# Designing a minibinder against a DinB-like protein

The target is a DinB-like domain-containing protein from Cytophagales.

Target sequence: MEPSRNNSETLYKSFELTYHLWNKWLSELDFSTLVLVPSSGGWSIGQLYLHLINETNWYLDQVIECLGNSANHSEQMTESAKVMFANNSFPDIKIKGDTAINDSIPQPESKEALLDSFLLMMQKAQEVWTTFLHCDKHGKSQHPGLGYFSPEEWMQYADMHFRHHRKQKDHILAMIHND

Starting binder: MTAEERHERLLELIERLFAAMKEEVAGDPELAAEYDRRMERLRAFVDDNPGDDSREARYALAQMLQELEQYAKESGARDLAEHFLVVKLAIALH

This is the structural model for those sequences.
Amino acid sequence: MEPSRNNSETLYKSFELTYHLWNKWLSELDFSTLVLVPSSGGWSIGQLYLHLINETNWYLDQVIECLGNSANHSEQMTESAKVMFANNSFPDIKIKGDTAINDSIPQPESKEALLDSFLLMMQKAQEVWTTFLHCDKHGKSQHPGLGYFSPEEWMQYADMHFRHHRKQKDHILAMIHND
Amino acid sequence: MTAEERHERLLELIERLFAAMKEEVAGDPELAAEYDRRMERLRAFVDDNPGDDSREARYALAQMLQELEQYAKESGARDLAEHFLVVKLAIALH
Repeated sequence: MEPSRNNSETLYKSFELTYHLWNKWLSELDFSTLVLVPSSGGWSIGQLYLHLINETNWYLDQVIECLGNSANHSEQMTESAKVMFANNSFPDIKIKGDTAINDSIPQPESKEALLDSFLLMMQKAQEVWTTFLHCDKHGKSQHPGLGYFSPEEWMQYADMHFRHHRKQKDHILAMIHND
Repeated sequence: MTAEERHERLLELIERLFAAMKEEVAGDPELAAEYDRRMERLRAFVDDNPGDDSREARYALAQMLQELEQYAKESGARDLAEHFLVVKLAIALH
């Protein structure tokens, strides 16, 4: 078993495949659909994409923060985070009376602007990952609720976070269809 | 979601956490009292910051829930620890 071929290459390719799937879904929707908020409330699809872009850009900033130093190198993710990462998924979030807790996010200005922002996110991911792969040393940075993550753990987390939101995306589409 | 709707949802989730705590630790009054103190700080934070959905506020909630989760693990309240993790992910980290 080759240690390096299983982790770095696999993690980035998984994120890249996730991006392409979500980008395909975005391309298939008209702007009028992207900005529809379900009558029951919550986000539109466009707002969900902006959330994912904004959060992923922040995760990539955390990767950058880890580079060129050894800060927090002996720290670890929490035990519950270890279970999440071993499963490669967020737990199935089932709270009785299931309710999304959504930040206020402006609607995207246009479909073109949203596609551009999503492309820029992926370009940032590629640049950050290339820099990481050529970096001599790296530390970890703190996730406020899950302990400390290395660059590879931040990349895996970004991918897990996208996949976590797939159910929400499908639910929003179903709701606006029935409206 | 309006700020008022988000605030009401957060309070609903916090009340579910209180209910879960009472079910799991009710047989240990000293432990239950410690959980009450810790969870009241969480409720107070939400009450004191209605409508604040900034990343800074989400991170403060996430950290409070992380501390509760860790305490639940150390005290052997494993079901409660899972509840704190799930709520942390639902309200503070996405």

All structures and binding outcomes here come from computation rather than measurement.

## Helix 1, the central loop and the C-terminus

The first variant is R9F+D53V. The binder's Arg9 hydrogen-bonds to target Thr99 and lies against Ile101, while its Asp53 bonds to target Ser104 and sits near the like charge of Asp103. The predicted outcome is a large improvement in engagement, and this becomes the baseline. Phe9 rests on target Ile95, Gly97 and Ala100, and Val53 on Ile101 and Asp103. Nonpolar cover for this loop and relief of charge repulsion could both contribute.

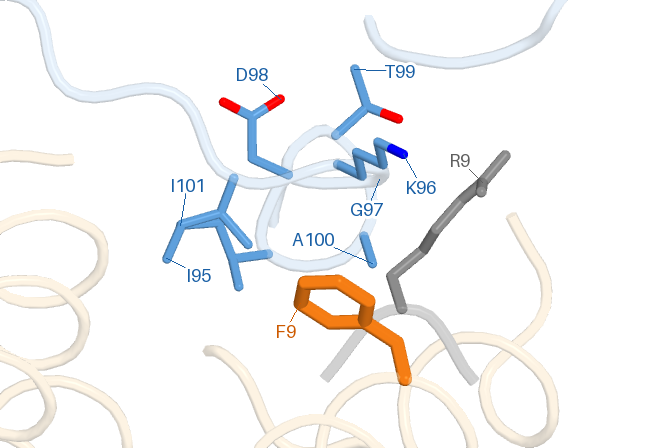
R9F near target Ile95, Thr99 and Ile101, with the old side chain gray, the new one orange and target residues blue. Throughout, dashed lines are the polar contacts of just the one model drawn; the description keeps to bonds found in a majority of the models.

In S54K+Q63T, the binder's Ser54 only grazes target Asp103, whereas its Gln63 hydrogen-bonds to target Gln142 and the Gly145 backbone. Predicted binding drops sharply. Lys54 finds no lasting partner, and Thr63 merely brushes target Pro144 and Gly145. Threonine is probably too short to make glutamine's bonds.

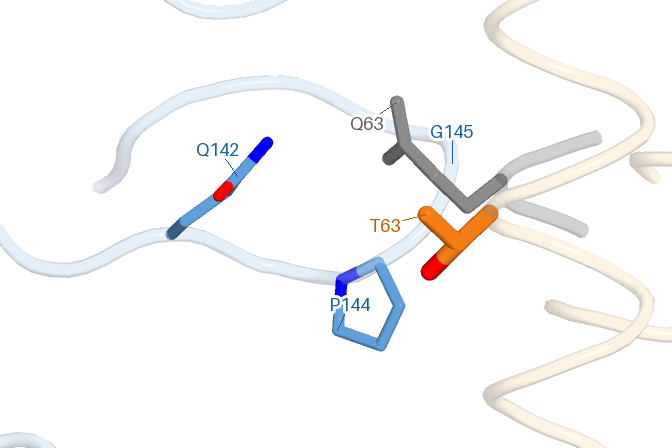
Q63T beside target Gln142, Pro144 and Gly145.

L93V+H94F alters the binder's tail. Leu93 sits against target Met84, Phe90, Pro91 and Tyr157. His94 touches target Trp43, His51, Ile101 and Asn102, bonding to the Ile101 backbone and, through its own backbone, to His51 and His161. Carrying these mutations, the binder is expected to hold far more weakly than the baseline. Val93 no longer reaches target Pro91 or Tyr157, and Phe94 keeps only the His161 hydrogen bond. Lost reach and lost polar contacts are both plausible costs.

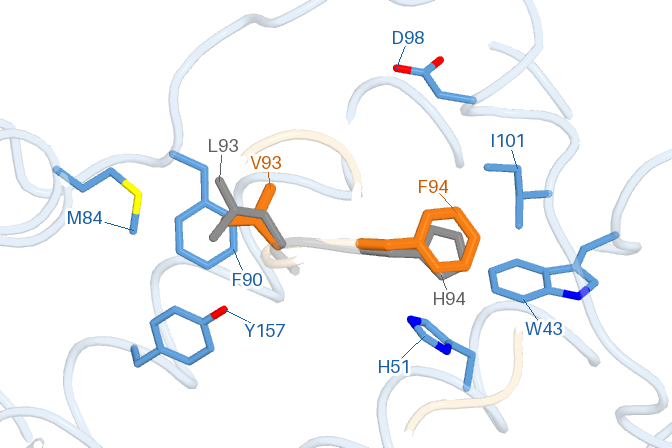
L93V+H94F among target Trp43, His51, Met84, Phe90 and Tyr157.

F9A+V53I replaces the binder's Phe9, on target Ile95, Gly97 and Ala100, and its Val53, on Ile101 and Asp103. The computed result for engagement is a loss. Both new side chains only skim the target loop. Alanine presumably leaves the ring's space empty, while isoleucine's extra carbon buys no firmer contact.

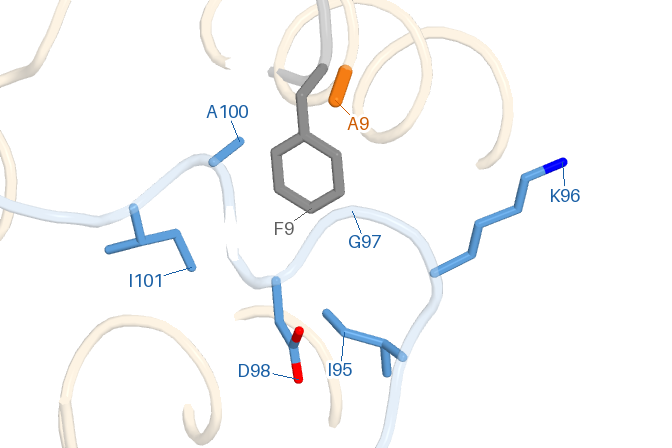
F9A near target Ile95, Gly97 and Ala100.

V53E+V86Y again replaces Val53, along with the binder's Val86, which lightly touches target Ile93 and Ile95. The predicted change in binding is a decrease. The binder shifts, with Glu53 against target Ile101 and Ser104 and Tyr86 against Pro91. Returning an acid to the neighborhood of target Asp103 may hurt, as may tyrosine's bulk.

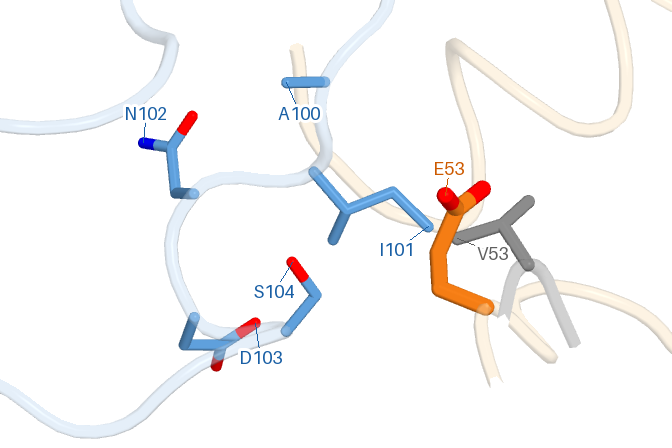
V53E near target Ile101, Asp103 and Ser104.

## Helix 4 and the start of helix 3

A90F+H94Q changes the binder's Ala90, which touches target Ile95, and its His94, set between target Trp43, His51 and Ile101. With this pair, the modelled interaction is stronger than the baseline's, and the variant becomes the new baseline, retaining R9F+D53V.

The binder's Phe90 spans target Ile93, Ile95 and Ile101. Gln94 gives up the Trp43 contact, but its backbone bonds to target His51, His161 and now His165. Meanwhile, binder Phe9 moves onto target Thr99 and Ile101, and binder Glu12 forms a salt bridge with target Lys96. An aromatic ring across three isoleucines is an attractive explanation, though neither mutation is tested alone.

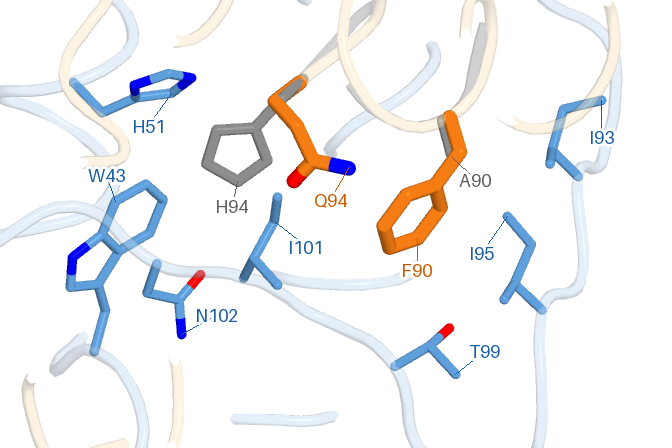
A90F+H94Q with target His51, Ile93, Ile95 and Ile101.

In S54Y+R55K, the binder's Ser54 is again marginal, but its Arg55 lies on target Trp58 and forms a salt bridge with Glu55. The predicted outcome is a large loss of engagement. Tyr54 hardly meets the target, and Lys55 touches the same two residues without the salt bridge. Arginine's longer reach and flat guanidinium probably suit an acid beside an aromatic ring.

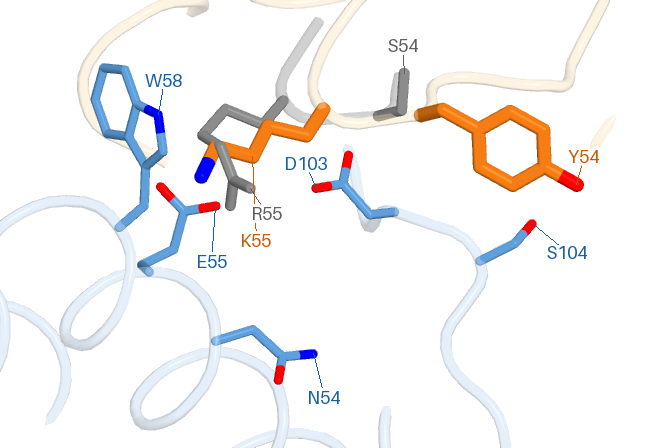
S54Y+R55K near target Glu55, Trp58 and Asp103.

F9L+L85F swaps the binder's Phe9, now on target Thr99 and Ile101, and its Leu85, on target Ser80. Computed binding decreases. Leu9 keeps only Ile101, and Phe85 finds nothing beyond Ser80. As with alanine earlier, a smaller residue at position 9 seems to cover the loop less well.

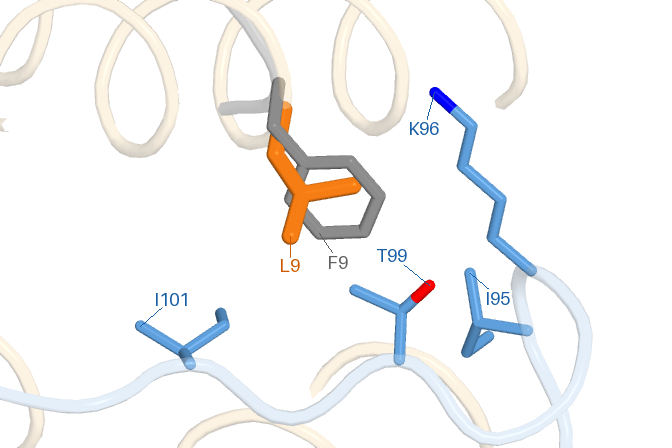
F9L near target Thr99 and Ile101.

## Helix 3 and its neighboring helices

E24D+A62L pairs the binder's Glu24, which has no stable target contact, with its Ala62, which just meets target Pro144 and Gly145. This variant is predicted to interact much more weakly than the baseline. Asp24 remains out of contact. Leu62 presses on target Pro144, the binder repositions, and its Phe9 leaves target Thr99 and Ile101. I suspect leucine wedges apart surfaces that were already close.

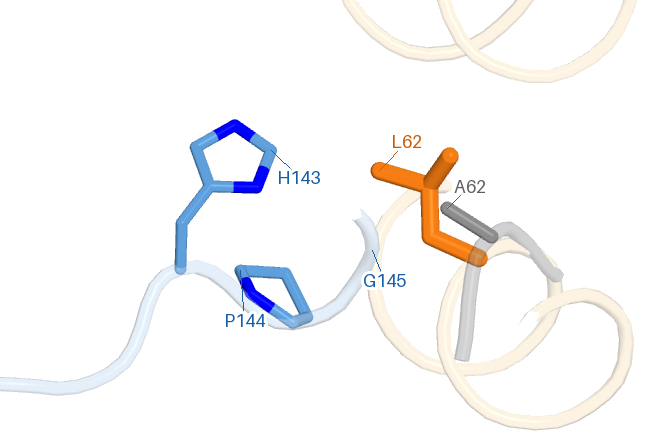
A62L beside target His143, Pro144 and Gly145.

L13Y+V86Q replaces the binder's Leu13 and Val86, both now resting on target Ile95. For engagement, the prediction is a large loss. Tyr13 still touches Ile95, but Gln86 bonds to the backbone of target Lys94 instead. The binder also loses its Phe9 packing and Glu12 salt bridge. The new hydrogen bond seems a poor trade for a snug aliphatic pair.

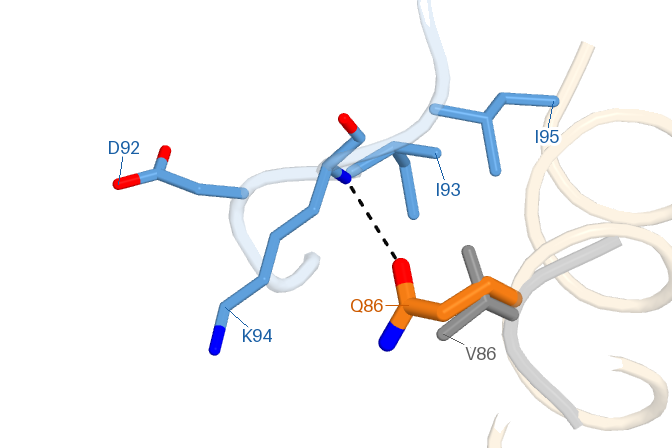
V86Q near target Ile93, Lys94 and Ile95.

A62L+Q63R changes both the binder's Ala62, close to target Pro144 and Gly145, and its Gln63, bonded to target Gln142. Modelled binding falls steeply. Both replacements lean on Pro144, the Gln142 bond disappears, and the binder shifts, again losing Phe9's contacts. Crowding at the proline is a likely cause.

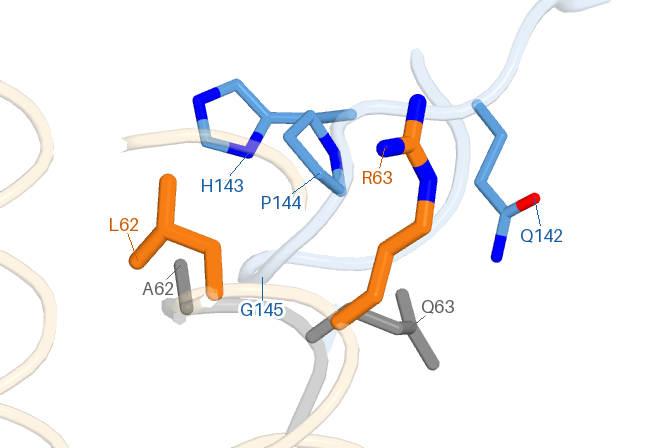
A62L+Q63R beside target Gln142 and Pro144.

In R6Y+A92I, the binder's Arg6 bonds to the backbone of target Asn102, and its Ala92 grazes target His143 and Tyr157. Carrying these mutations, the binder forms a weaker predicted interaction than the baseline. Tyr6 lies on target Ile101, and Ile92 on His143 and Leu146. That added packing apparently fails to repay the lost Arg6 bond, Phe9 contacts and Glu12 salt bridge.

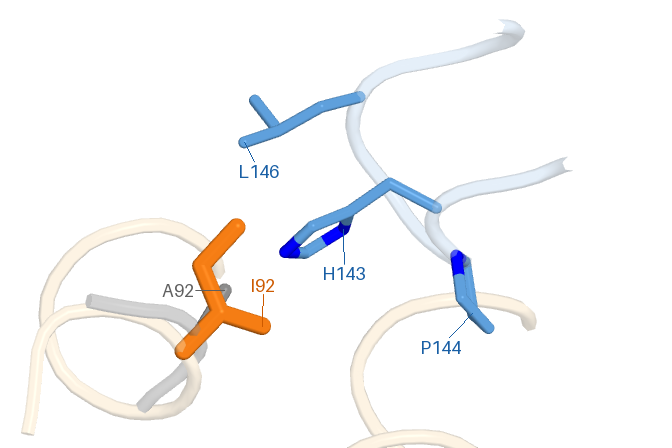
A92I near target His143, Pro144 and Leu146.

A62L+A92I enlarges both binder alanines, which lightly touch the target around His143 to Gly145. The computed outcome is a large loss of engagement. Leu62 meets target Pro144, and Ile92 meets His143 and Leu146. The binder moves and Phe9 loses its hold, as in every variant with Leu62, which strengthens the case for crowding.

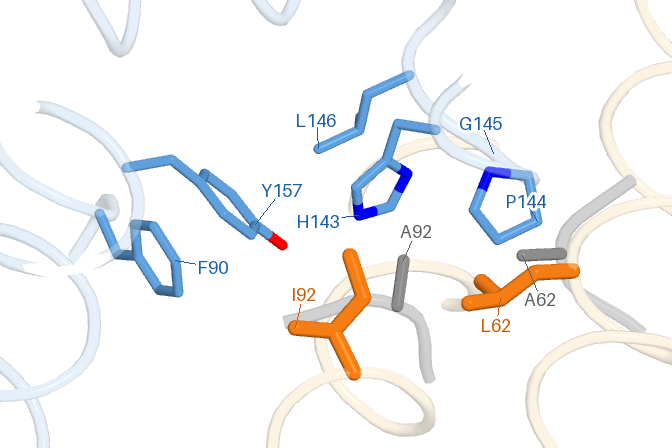
A62L+A92I around target His143, Pro144 and Leu146.

R6K+A62S makes conservative changes to the binder's Arg6, bonded to target Asn102, and its Ala62, beside target Pro144. Predicted binding decreases greatly. No reliable bound arrangement emerges, so contacts cannot explain the result. Serine is small, so bulk alone cannot account for every loss involving position 62.

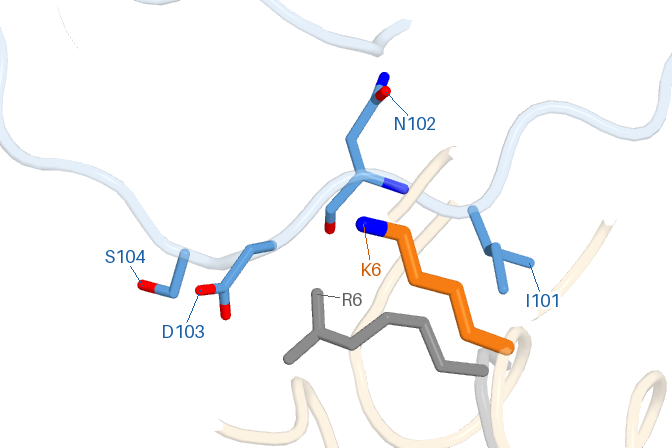
R6K near target Asn102 and Asp103, with the variant laid onto the baseline's pose.

V53T+Y59H replaces the binder's Val53, on target Ile101 and Asp103, and its Tyr59, which lies against target Trp58, His143 and Pro144 and hydrogen-bonds to His143. The expected interaction is far weaker than the baseline's. Thr53 bonds to target Asn102, while binder Arg6 loses its bond there. His59 keeps target Trp58 and Pro144 but misses His143, probably because it is shorter than tyrosine.

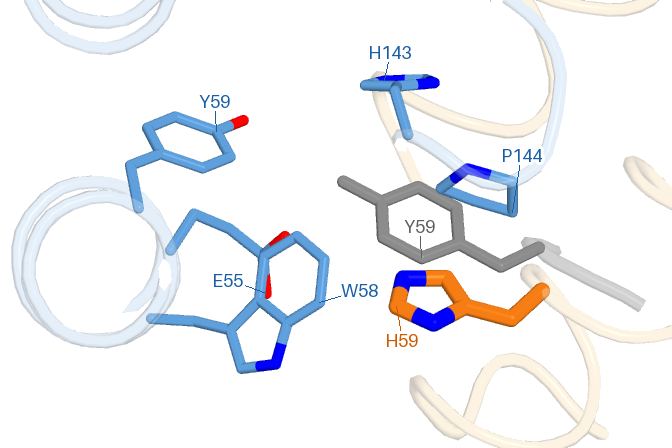
Y59H among target Trp58, His143 and Pro144.

## What the target wants

The best design carries R9F+D53V+A90F+H94Q. It is predicted to bind far better than the starting design, with a confidently modelled interface.

Final binder: MTAEERHEFLLELIERLFAAMKEEVAGDPELAAEYDRRMERLRAFVDDNPGDVSREARYALAQMLQELEQYAKESGARDLAEHFLVVKLFIALQ

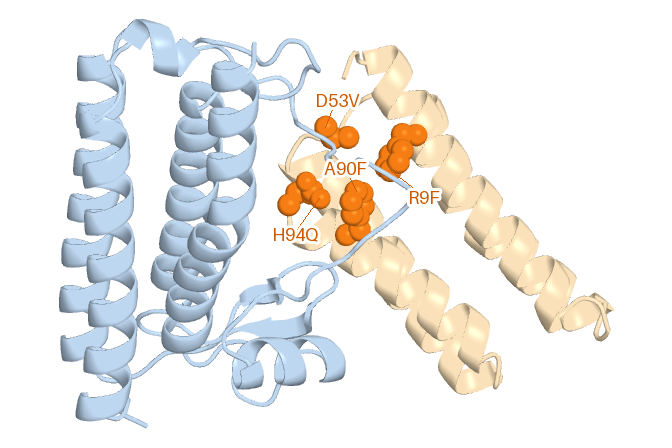
The final complex, with the target pale blue, the binder pale orange and side chains that differ from the start as orange spheres.

Every variant changes two residues, so preferences at single positions remain inferences. The predictions favor nonpolar cover for the target loop bearing Ile93, Ile95 and Ile101: phenylalanine at binder positions 9 and 90, and aliphatic Leu13, Val53 and Val86. At its edges, binder Arg6 bonds to target Asn102 and binder Glu12 pairs with target Lys96.

Along helix 3, they favor side chains long enough to reach polar partners: Arg55 and Arg58 for target Glu55, Tyr59 for His143, and Gln63 for Gln142. At the tail, they favor binder Leu93 against target Met84, Phe90, Pro91 and Tyr157, followed by Gln94, whose backbone meets three target histidines.

They disfavor an acid at binder position 53, smaller residues at 9 or 93, and replacing Ala62 or Ala92, where added packing comes with lost contacts elsewhere.